Engineer: The target is a bacterial (S)-ureidoglycine aminohydrolase cupin domain-containing protein, possibly just one domain of it: MNTLKEWVFFDEQQGDYERYQPAEERRVTGAPVNELWNHYSDPSNQFHAGVWRSEPGCWKVSYSEHEFCQILEGRSIVRDNQGNERELKAGDRFVVPAGFEGEWEVVETCQKIYVIFEPAT

The starting binder is a nanobody: EVQLVESGGGVVQPGRSLRLSCAASGFLISRATMHWVRQAPGKGLEWIGNIWLSGTTDYNPSLKSLVTISRDDSTNTLYLQMNSLRAEDTAIYYCAREFGSFGYLAYWGKGTLVTVSS

Folding the sequences together gives this model.
Amino acid sequence: MNTLKEWVFFDEQQGDYERYQPAEERRVTGAPVNELWNHYSDPSNQFHAGVWRSEPGCWKVSYSEHEFCQILEGRSIVRDNQGNERELKAGDRFVVPAGFEGEWEVVETCQKIYVIFEPAT
Amino acid sequence: EVQLVESGGGVVQPGRSLRLSCAASGFLISRATMHWVRQAPGKGLEWIGNIWLSGTTDYNPSLKSLVTISRDDSTNTLYLQMNSLRAEDTAIYYCAREFGSFGYLAYWGKGTLVTVSS
């Protein structure tokens, strides 16, 4: 039986913190430094929620999972492989369905909340 | 749960070829960006390459002519083909799965040892 003790409040508990860069061959411009605070993963490792942050740069991305995003600060530009692009800024909310491939460019240090759903086998 | 198990390592002579396997469970390998990484004795991790969801590949430029990454979706298995092996290719070889779209390698196998010696 769960109570409020099992609730995860991002501002009260440390998430699993990682600081990393995309592989050199995935980078398009700059030397982006990414930070990840994964605050929650369910026991099946299908549902994840946390905060992501990046310094300016551009790299290739490929989405294997469905991801809800809310931009908290900064500016980014996302581009698909057909020449379409979209600017993302603070307050924007969107879902990236699984299967997207393209580029993520951080123009101004960007931070987002994410929620990931990974389908089981 | 996500599990990755590498196999196919062993002792090989210089100049020979070797194919490593990574059996995946808990997810469909065709739905993840998968990586090969190696660690030579006393050295740091060296990224070998990745295979995208589409099946296209990117490689470490210093290894590009020597390696090929492929996968078999029907057996849920990732492969690393290595050719013209040299003593400096002696390492533990790991397969890894990327966390989401973030470029962070969160899921790793235990690795398989390849020793290249005459």

What is the site like?

Analyst: It is mostly strands, with adjoining loops and a helical stretch, mixing aromatic and charged side chains. Every structure and binding change here is computed rather than measured. Numbering is sequential along each chain, and all swaps are in the binder.

Engineer: Is threonine in place of Phe102, with arginine in place of Tyr104, beneficial, detrimental or neutral?

Analyst: Detrimental, by prediction. In CDR3, Phe102 lies against target Leu36, Trp52, Tyr114 and Ile116, while Tyr104 hydrogen-bonds to target Glu18. The variant cannot be placed reliably, perhaps because it loses aromatic packing.

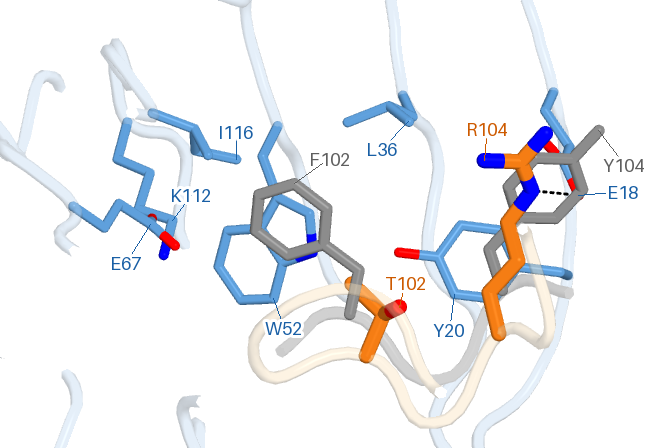
The Thr102 and Arg104 swaps (old side chains gray, new orange) appear with target Glu18, Tyr20 and Trp52 (blue). Only one of the repeated predictions is pictured each time, with dashes for its possible hydrogen bonds; the text goes by what most predictions agree on, which may be fewer bonds.

Engineer: Sort valine in place of Thr33, glycine in place of Ser101 and leucine in place of Phe102: stronger, weaker or no change?

Analyst: No predicted change, so the incumbent, our best design so far, stays. Leucine keeps hydrophobic contact with target Trp52, and Gly101 trades a hydrogen bond to target Tyr63 for a backbone bond to target Ser62.

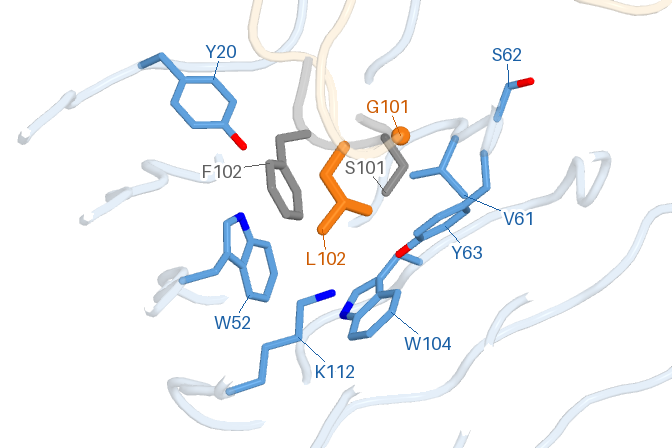
The Leu102 and Gly101 swaps appear with target Trp52, Ser62 and Tyr63.

Engineer: Does glutamate in place of Trp52, with alanine in place of Phe102, enhance affinity?

Analyst: No, predicted affinity diminishes, with no dependable pose. Binder Trp52, in CDR2, rests on target Arg26, Lys60 and Ser62; removing two large rings probably costs packing.

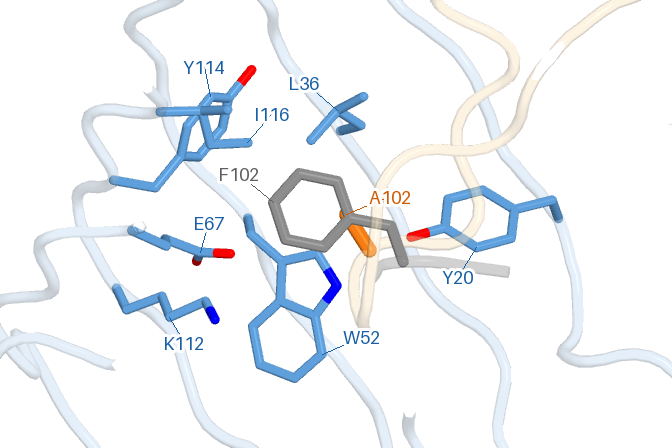
The Ala102 swap appears with target Leu36, Trp52 and Tyr114.

Engineer: How does isoleucine in place of Arg97, with asparagine in place of Tyr104, look?

Analyst: Poor; modelled binding deteriorates, and placement is uncertain. Isoleucine cannot reproduce the salt bridges from CDR3's Arg97 to target Glu65 and Glu118, which may contribute.

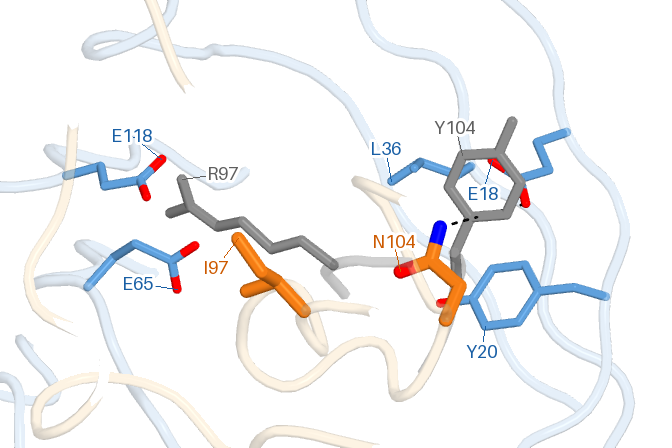
The Ile97 and Asn104 swaps appear with target Glu18, Glu65 and Glu118.

Engineer: What is expected from asparagine in place of Tyr59, asparagine in place of Arg97 and phenylalanine in place of Gly103?

Analyst: Likely impaired binding, without a trustworthy pose. Tyr59 and Gly103 only graze the target, so losing Arg97's charge is a plausible cause, though it is not isolated.

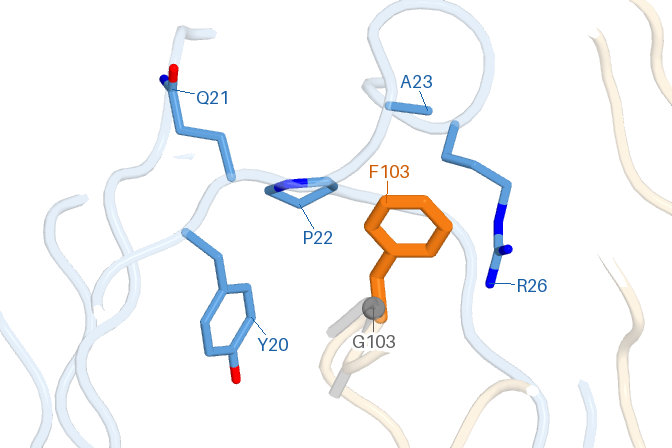
The Phe103 swap appears with target Tyr20, Pro22 and Arg26.

Engineer: With tyrosine in place of Gly100 and leucine in place of Phe102, does binding drop?

Analyst: No, it is predicted to hold steady. Tyr100 adds hydrogen bonds to target Asn45, His48 and Glu118, but Leu102 packs less widely and Arg97 loses target Glu65. These may cancel, and neither swap is kept.

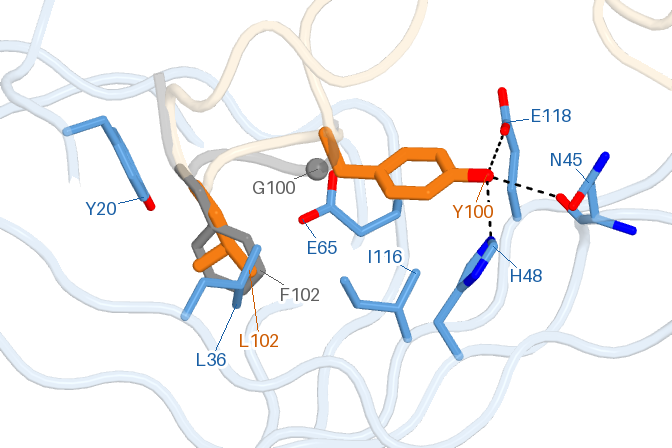
The Tyr100 and Leu102 swaps appear with target Tyr20, His48 and Glu118.

Engineer: Choose a label for asparagine in place of Leu53, leucine in place of Phe99 and tyrosine in place of Ser101.

Analyst: Detrimental, as modelled. The incumbent's Phe99 fits against target His48, Tyr114 and Ile116, and Ser101 hydrogen-bonds to target Tyr63. Resizing both could spoil that fit, but no reliable pose confirms it.

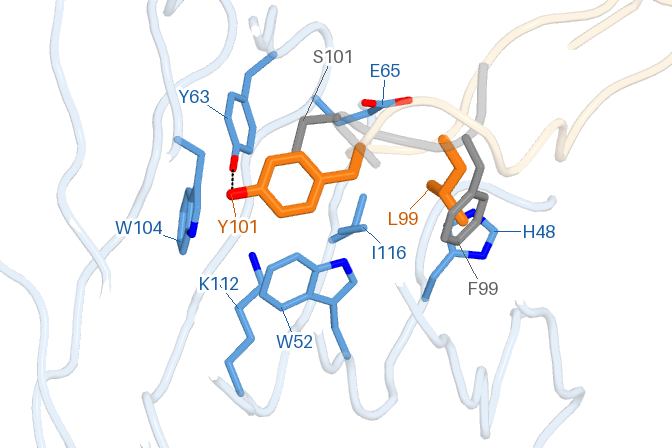
The Leu99 and Tyr101 swaps appear with target His48, Tyr63 and Ile116.

Engineer: Which bin fits asparagine in place of Arg31, tyrosine in place of Ser54 and methionine in place of Tyr59?

Analyst: No change in computed binding, so the incumbent stays. Asn31 gains a backbone hydrogen bond to target Ser64 and Tyr54 reaches target Gly99 and Glu101, possibly offset by Arg97 losing target Glu65.

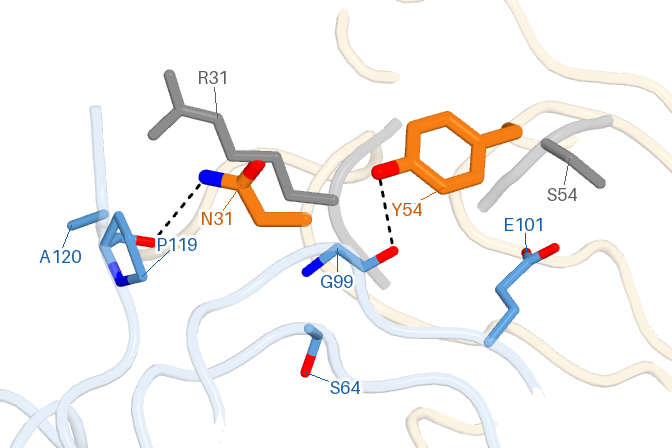
The Asn31 and Tyr54 swaps appear with target Ser64, Gly99 and Glu101.

Engineer: Is affinity enhanced by arginine in place of Trp52 and lysine in place of Gly103?

Analyst: No, it is predicted to diminish. The pose is unresolved, but new positive charges near target Arg26 and Lys60 could be repelled.

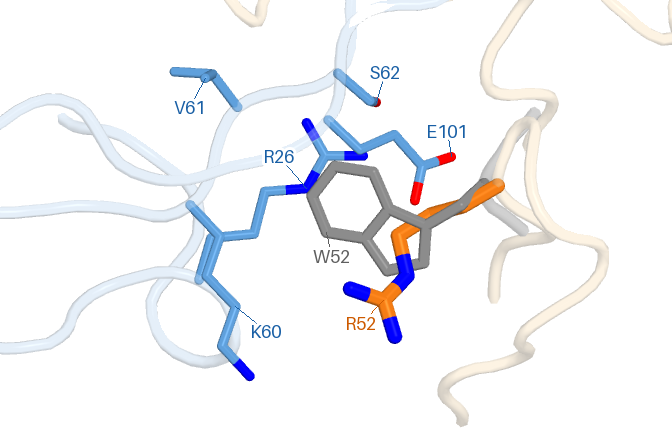
The Arg52 swap appears with target Arg26, Lys60 and Ser62.

Engineer: How does leucine in place of Phe102, with valine in place of Gly103, look?

Analyst: Unremarkable, with modelled binding unchanged and neither swap kept. Leu102 preserves most of phenylalanine's contacts and Val103 meets target Pro22 and Trp59, but Arg97's bridge to target Glu65 disappears.

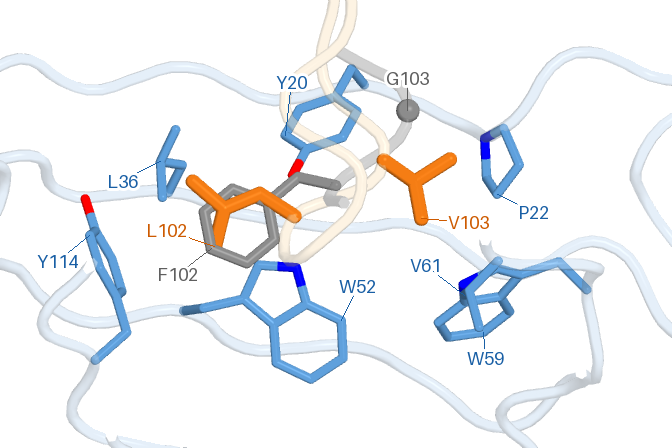
The Leu102 and Val103 swaps appear with target Pro22, Trp52 and Trp59.

Engineer: Report the expected outcome of tyrosine in place of Trp52 and valine in place of Gly103.

Analyst: Likely improved, making this the incumbent. Tyr52 keeps target Ser62 and exchanges target Arg26 and Lys60 for Glu101. Val103 settles against target Arg26 and Val61, plausibly filling space that glycine leaves empty. Either swap could be responsible.

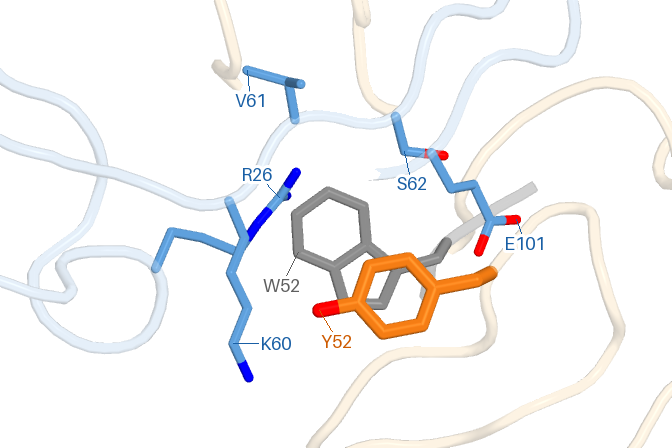
The Tyr52 swap appears with target Arg26, Ser62 and Glu101.

Engineer: Judge valine in place of Thr33 with aspartate in place of Gly100: does binding drop?

Analyst: Yes, predicted binding drops sharply, leaving no credible pose. Gly100's backbone hydrogen-bonds to target Ser64 and Glu65, so aspartate may put acid beside acid. Valine also cannot keep Thr33's hydrogen bond to target Ser62.

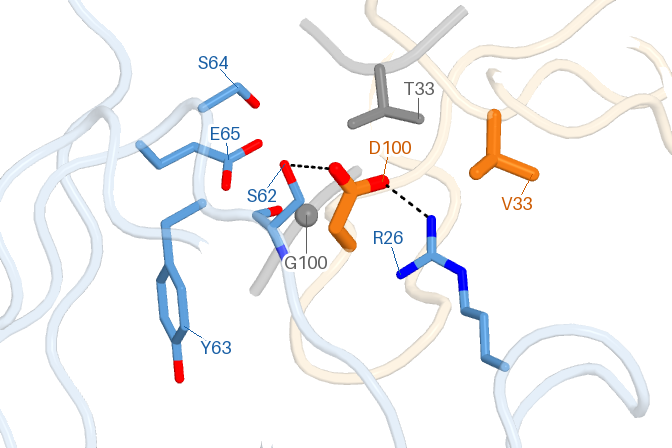
The Val33 and Asp100 swaps appear with target Ser62, Ser64 and Glu65.

Engineer: Which label suits leucine in place of Arg31, threonine in place of Tyr52 and alanine in place of Ser101?

Analyst: Beneficial, by prediction, and all three carry forward. Local contacts don't explain it: Leu31 hardly engages, Thr52 packs less, and Ala101 forfeits side-chain hydrogen bonds to target Glu65 and Glu67. New hydrogen bonds from binder His35 and Trp47 to target Glu25 may outweigh those losses.

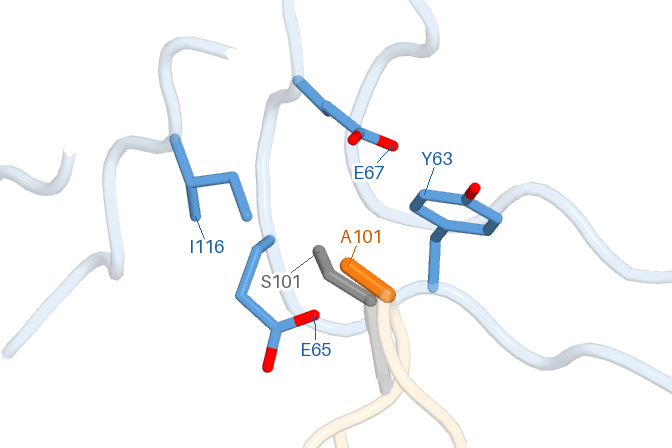
The Ala101 swap appears with target Tyr63, Glu65 and Glu67.

Engineer: Sort isoleucine in place of Gly26 with tyrosine in place of Asp58: stronger, weaker or no change?

Analyst: A much weaker binder, as computed. Ile26, in CDR1, retains the backbone bond to target Thr121, and Tyr58 makes little contact. His35 and Trp47 lose their hydrogen bonds to target Glu25, suggesting an indirect cost, although binder Asn50 gains one.

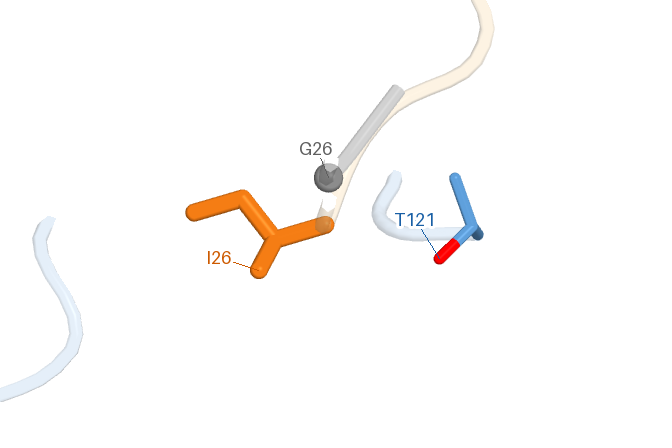
The Ile26 swap appears with target Thr121.

Engineer: Does histidine in place of Thr52, with arginine in place of Glu98, enhance affinity?

Analyst: No, predicted affinity is greatly diminished, and no pose is convincing. Glu98, in CDR3, forms a salt bridge with target Arg26, so reversing its charge probably turns attraction into repulsion.

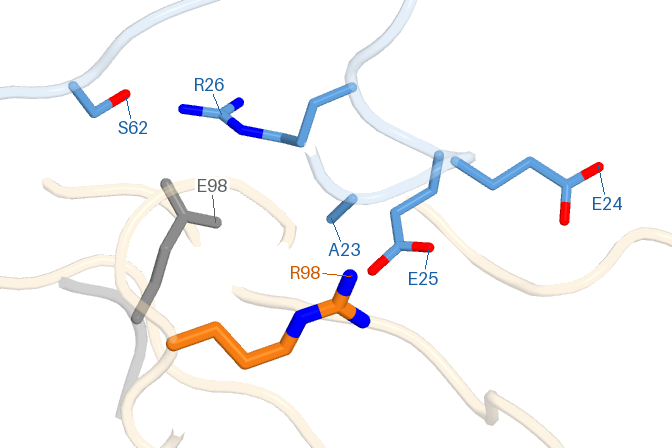
The Arg98 swap, laid onto the incumbent's pose, appears with target Glu25 and Arg26.

Engineer: How do phenylalanine in place of Leu53, tyrosine in place of Phe99 and serine in place of Ala101 look?

Analyst: Poor; modelled binding deteriorates. Phe53 adds contact with target Tyr63, and Ser101 hydrogen-bonds to target Glu65 and Glu67. However, Tyr99 loses target His48 and Glu118, and the bonds to target Glu25 vanish, which may matter more.

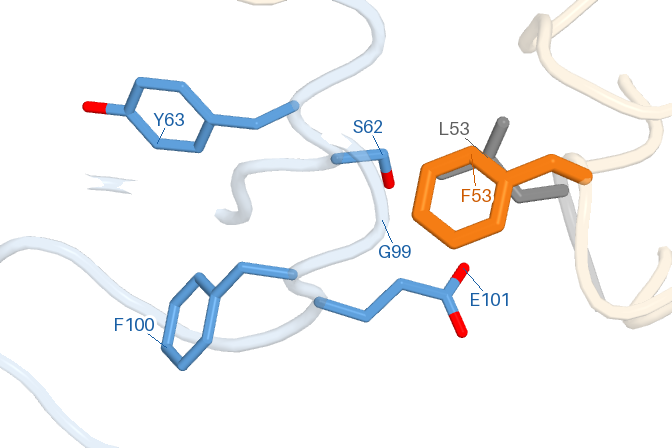
The Phe53 swap appears with target Ser62, Tyr63 and Glu101.

Engineer: What is expected from threonine in place of Leu31, tyrosine in place of Arg97 and lysine in place of Phe99?

Analyst: Likely severely impaired binding, with no reliable placement. The round removes both Arg97's salt bridges and the ring lying against target His48 and Ile116; either loss could be costly.

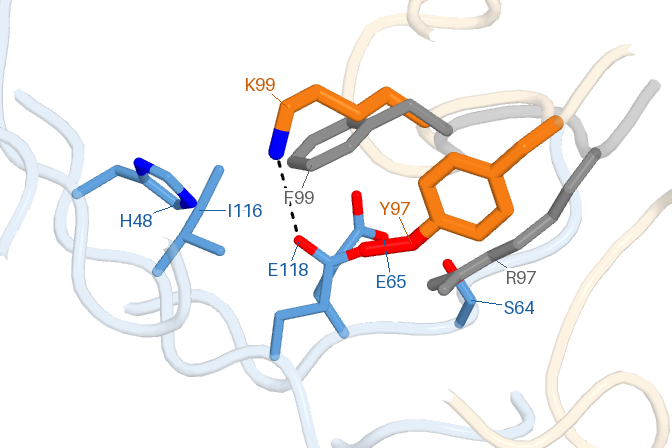
The Tyr97 and Lys99 swaps appear with target Glu65, Ile116 and Glu118.

Engineer: With asparagine in place of Ser54 and glutamine in place of Val103, does binding drop?

Analyst: Yes, it is predicted to drop, despite new hydrogen bonds from Asn54 to target Gly99 and from Gln103 to target Trp59. Glutamine loses valine's packing against target Arg26, and His35 leaves target Glu25. A compact, nonpolar side chain may suit position 103 better.

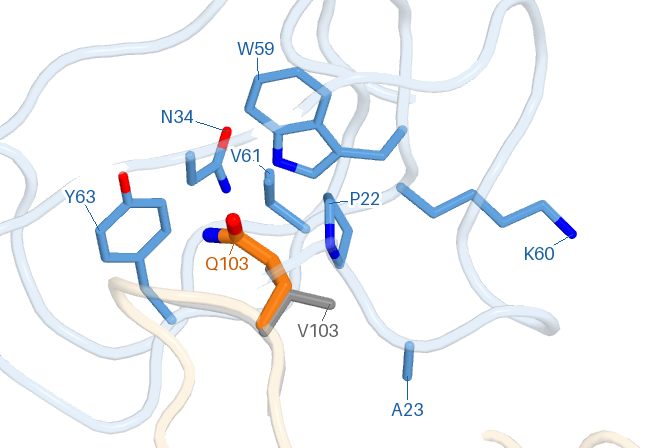
The Gln103 swap appears with target Pro22, Trp59 and Val61.

Engineer: Is valine in place of Thr33, with serine in place of Ala101, beneficial, detrimental or neutral?

Analyst: Beneficial, by prediction, and both are kept. Serine's hydroxyl bonds to target Glu65 and Glu67, this time with the bonds to target Glu25 intact, which may explain the gain. Val33, like threonine, only brushes target Arg26 and Ser62, but its contribution cannot be separated.

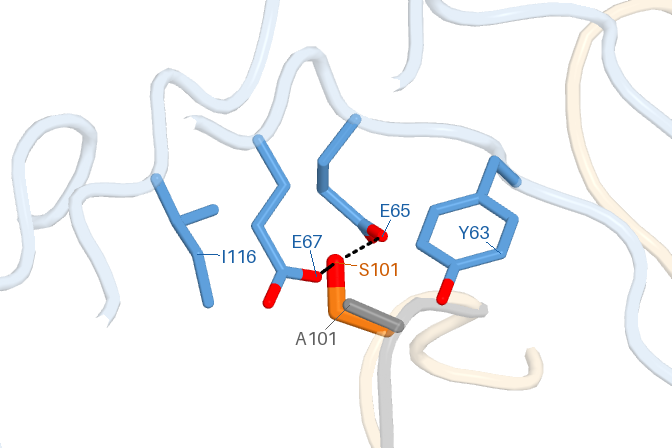
The Ser101 swap appears with target Tyr63, Glu65, Glu67 and Ile116.

Engineer: Which design is best overall?

Analyst: The one from that round: EVQLVESGGGVVQPGRSLRLSCAASGFLISLAVMHWVRQAPGKGLEWIGNITLSGTTDYNPSLKSLVTISRDDSTNTLYLQMNSLRAEDTAIYYCAREFGSFVYLAYWGKGTLVTVSS

It has leucine in place of Arg31, valine in place of Thr33, threonine in place of Trp52 and valine in place of Gly103, with the original Ser101 restored. Predicted binding is far better than at the start, with moderate confidence in the interface.

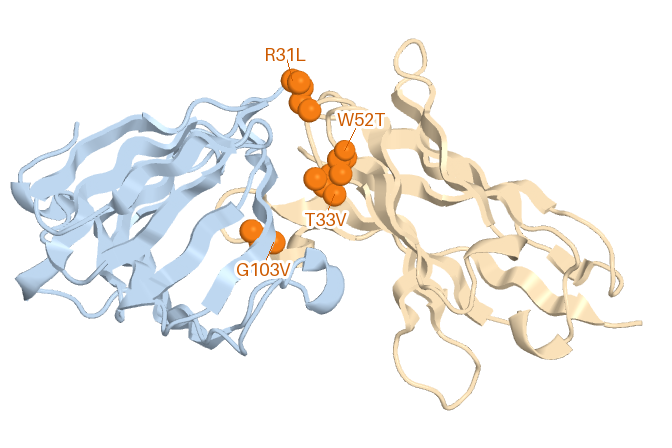
The final complex shows the target in pale blue and the binder in pale orange, with changed side chains as orange spheres.

Engineer: So what does this target want from a binder?

Analyst: The predictions favor an interface carried by CDR3, with matched charges: Arg97 facing target Glu65 and Glu118, and Glu98 facing target Arg26. They favor hydrophobic packing from Phe99 against target Ile116, Phe102 against target Tyr20, Trp52 and Tyr114, and Val103 against target Pro22, Trp59 and Val61. Leucine appears tolerable at 102. Between them, small Gly100 and Ser101 supply hydrogen bonds around target Glu65, though tyrosine at 100 is accommodated in one combination.

Outside CDR3, they favor keeping His35 and framework Trp47 bonded to target Glu25, while binder position 52 need not be aromatic. They disfavor losing Arg97, reversing Glu98's charge, aspartate at 100, alanine or threonine at 102, and positive charges at 52 and 103 together. Every round combines swaps, so these preferences for single positions remain inferences.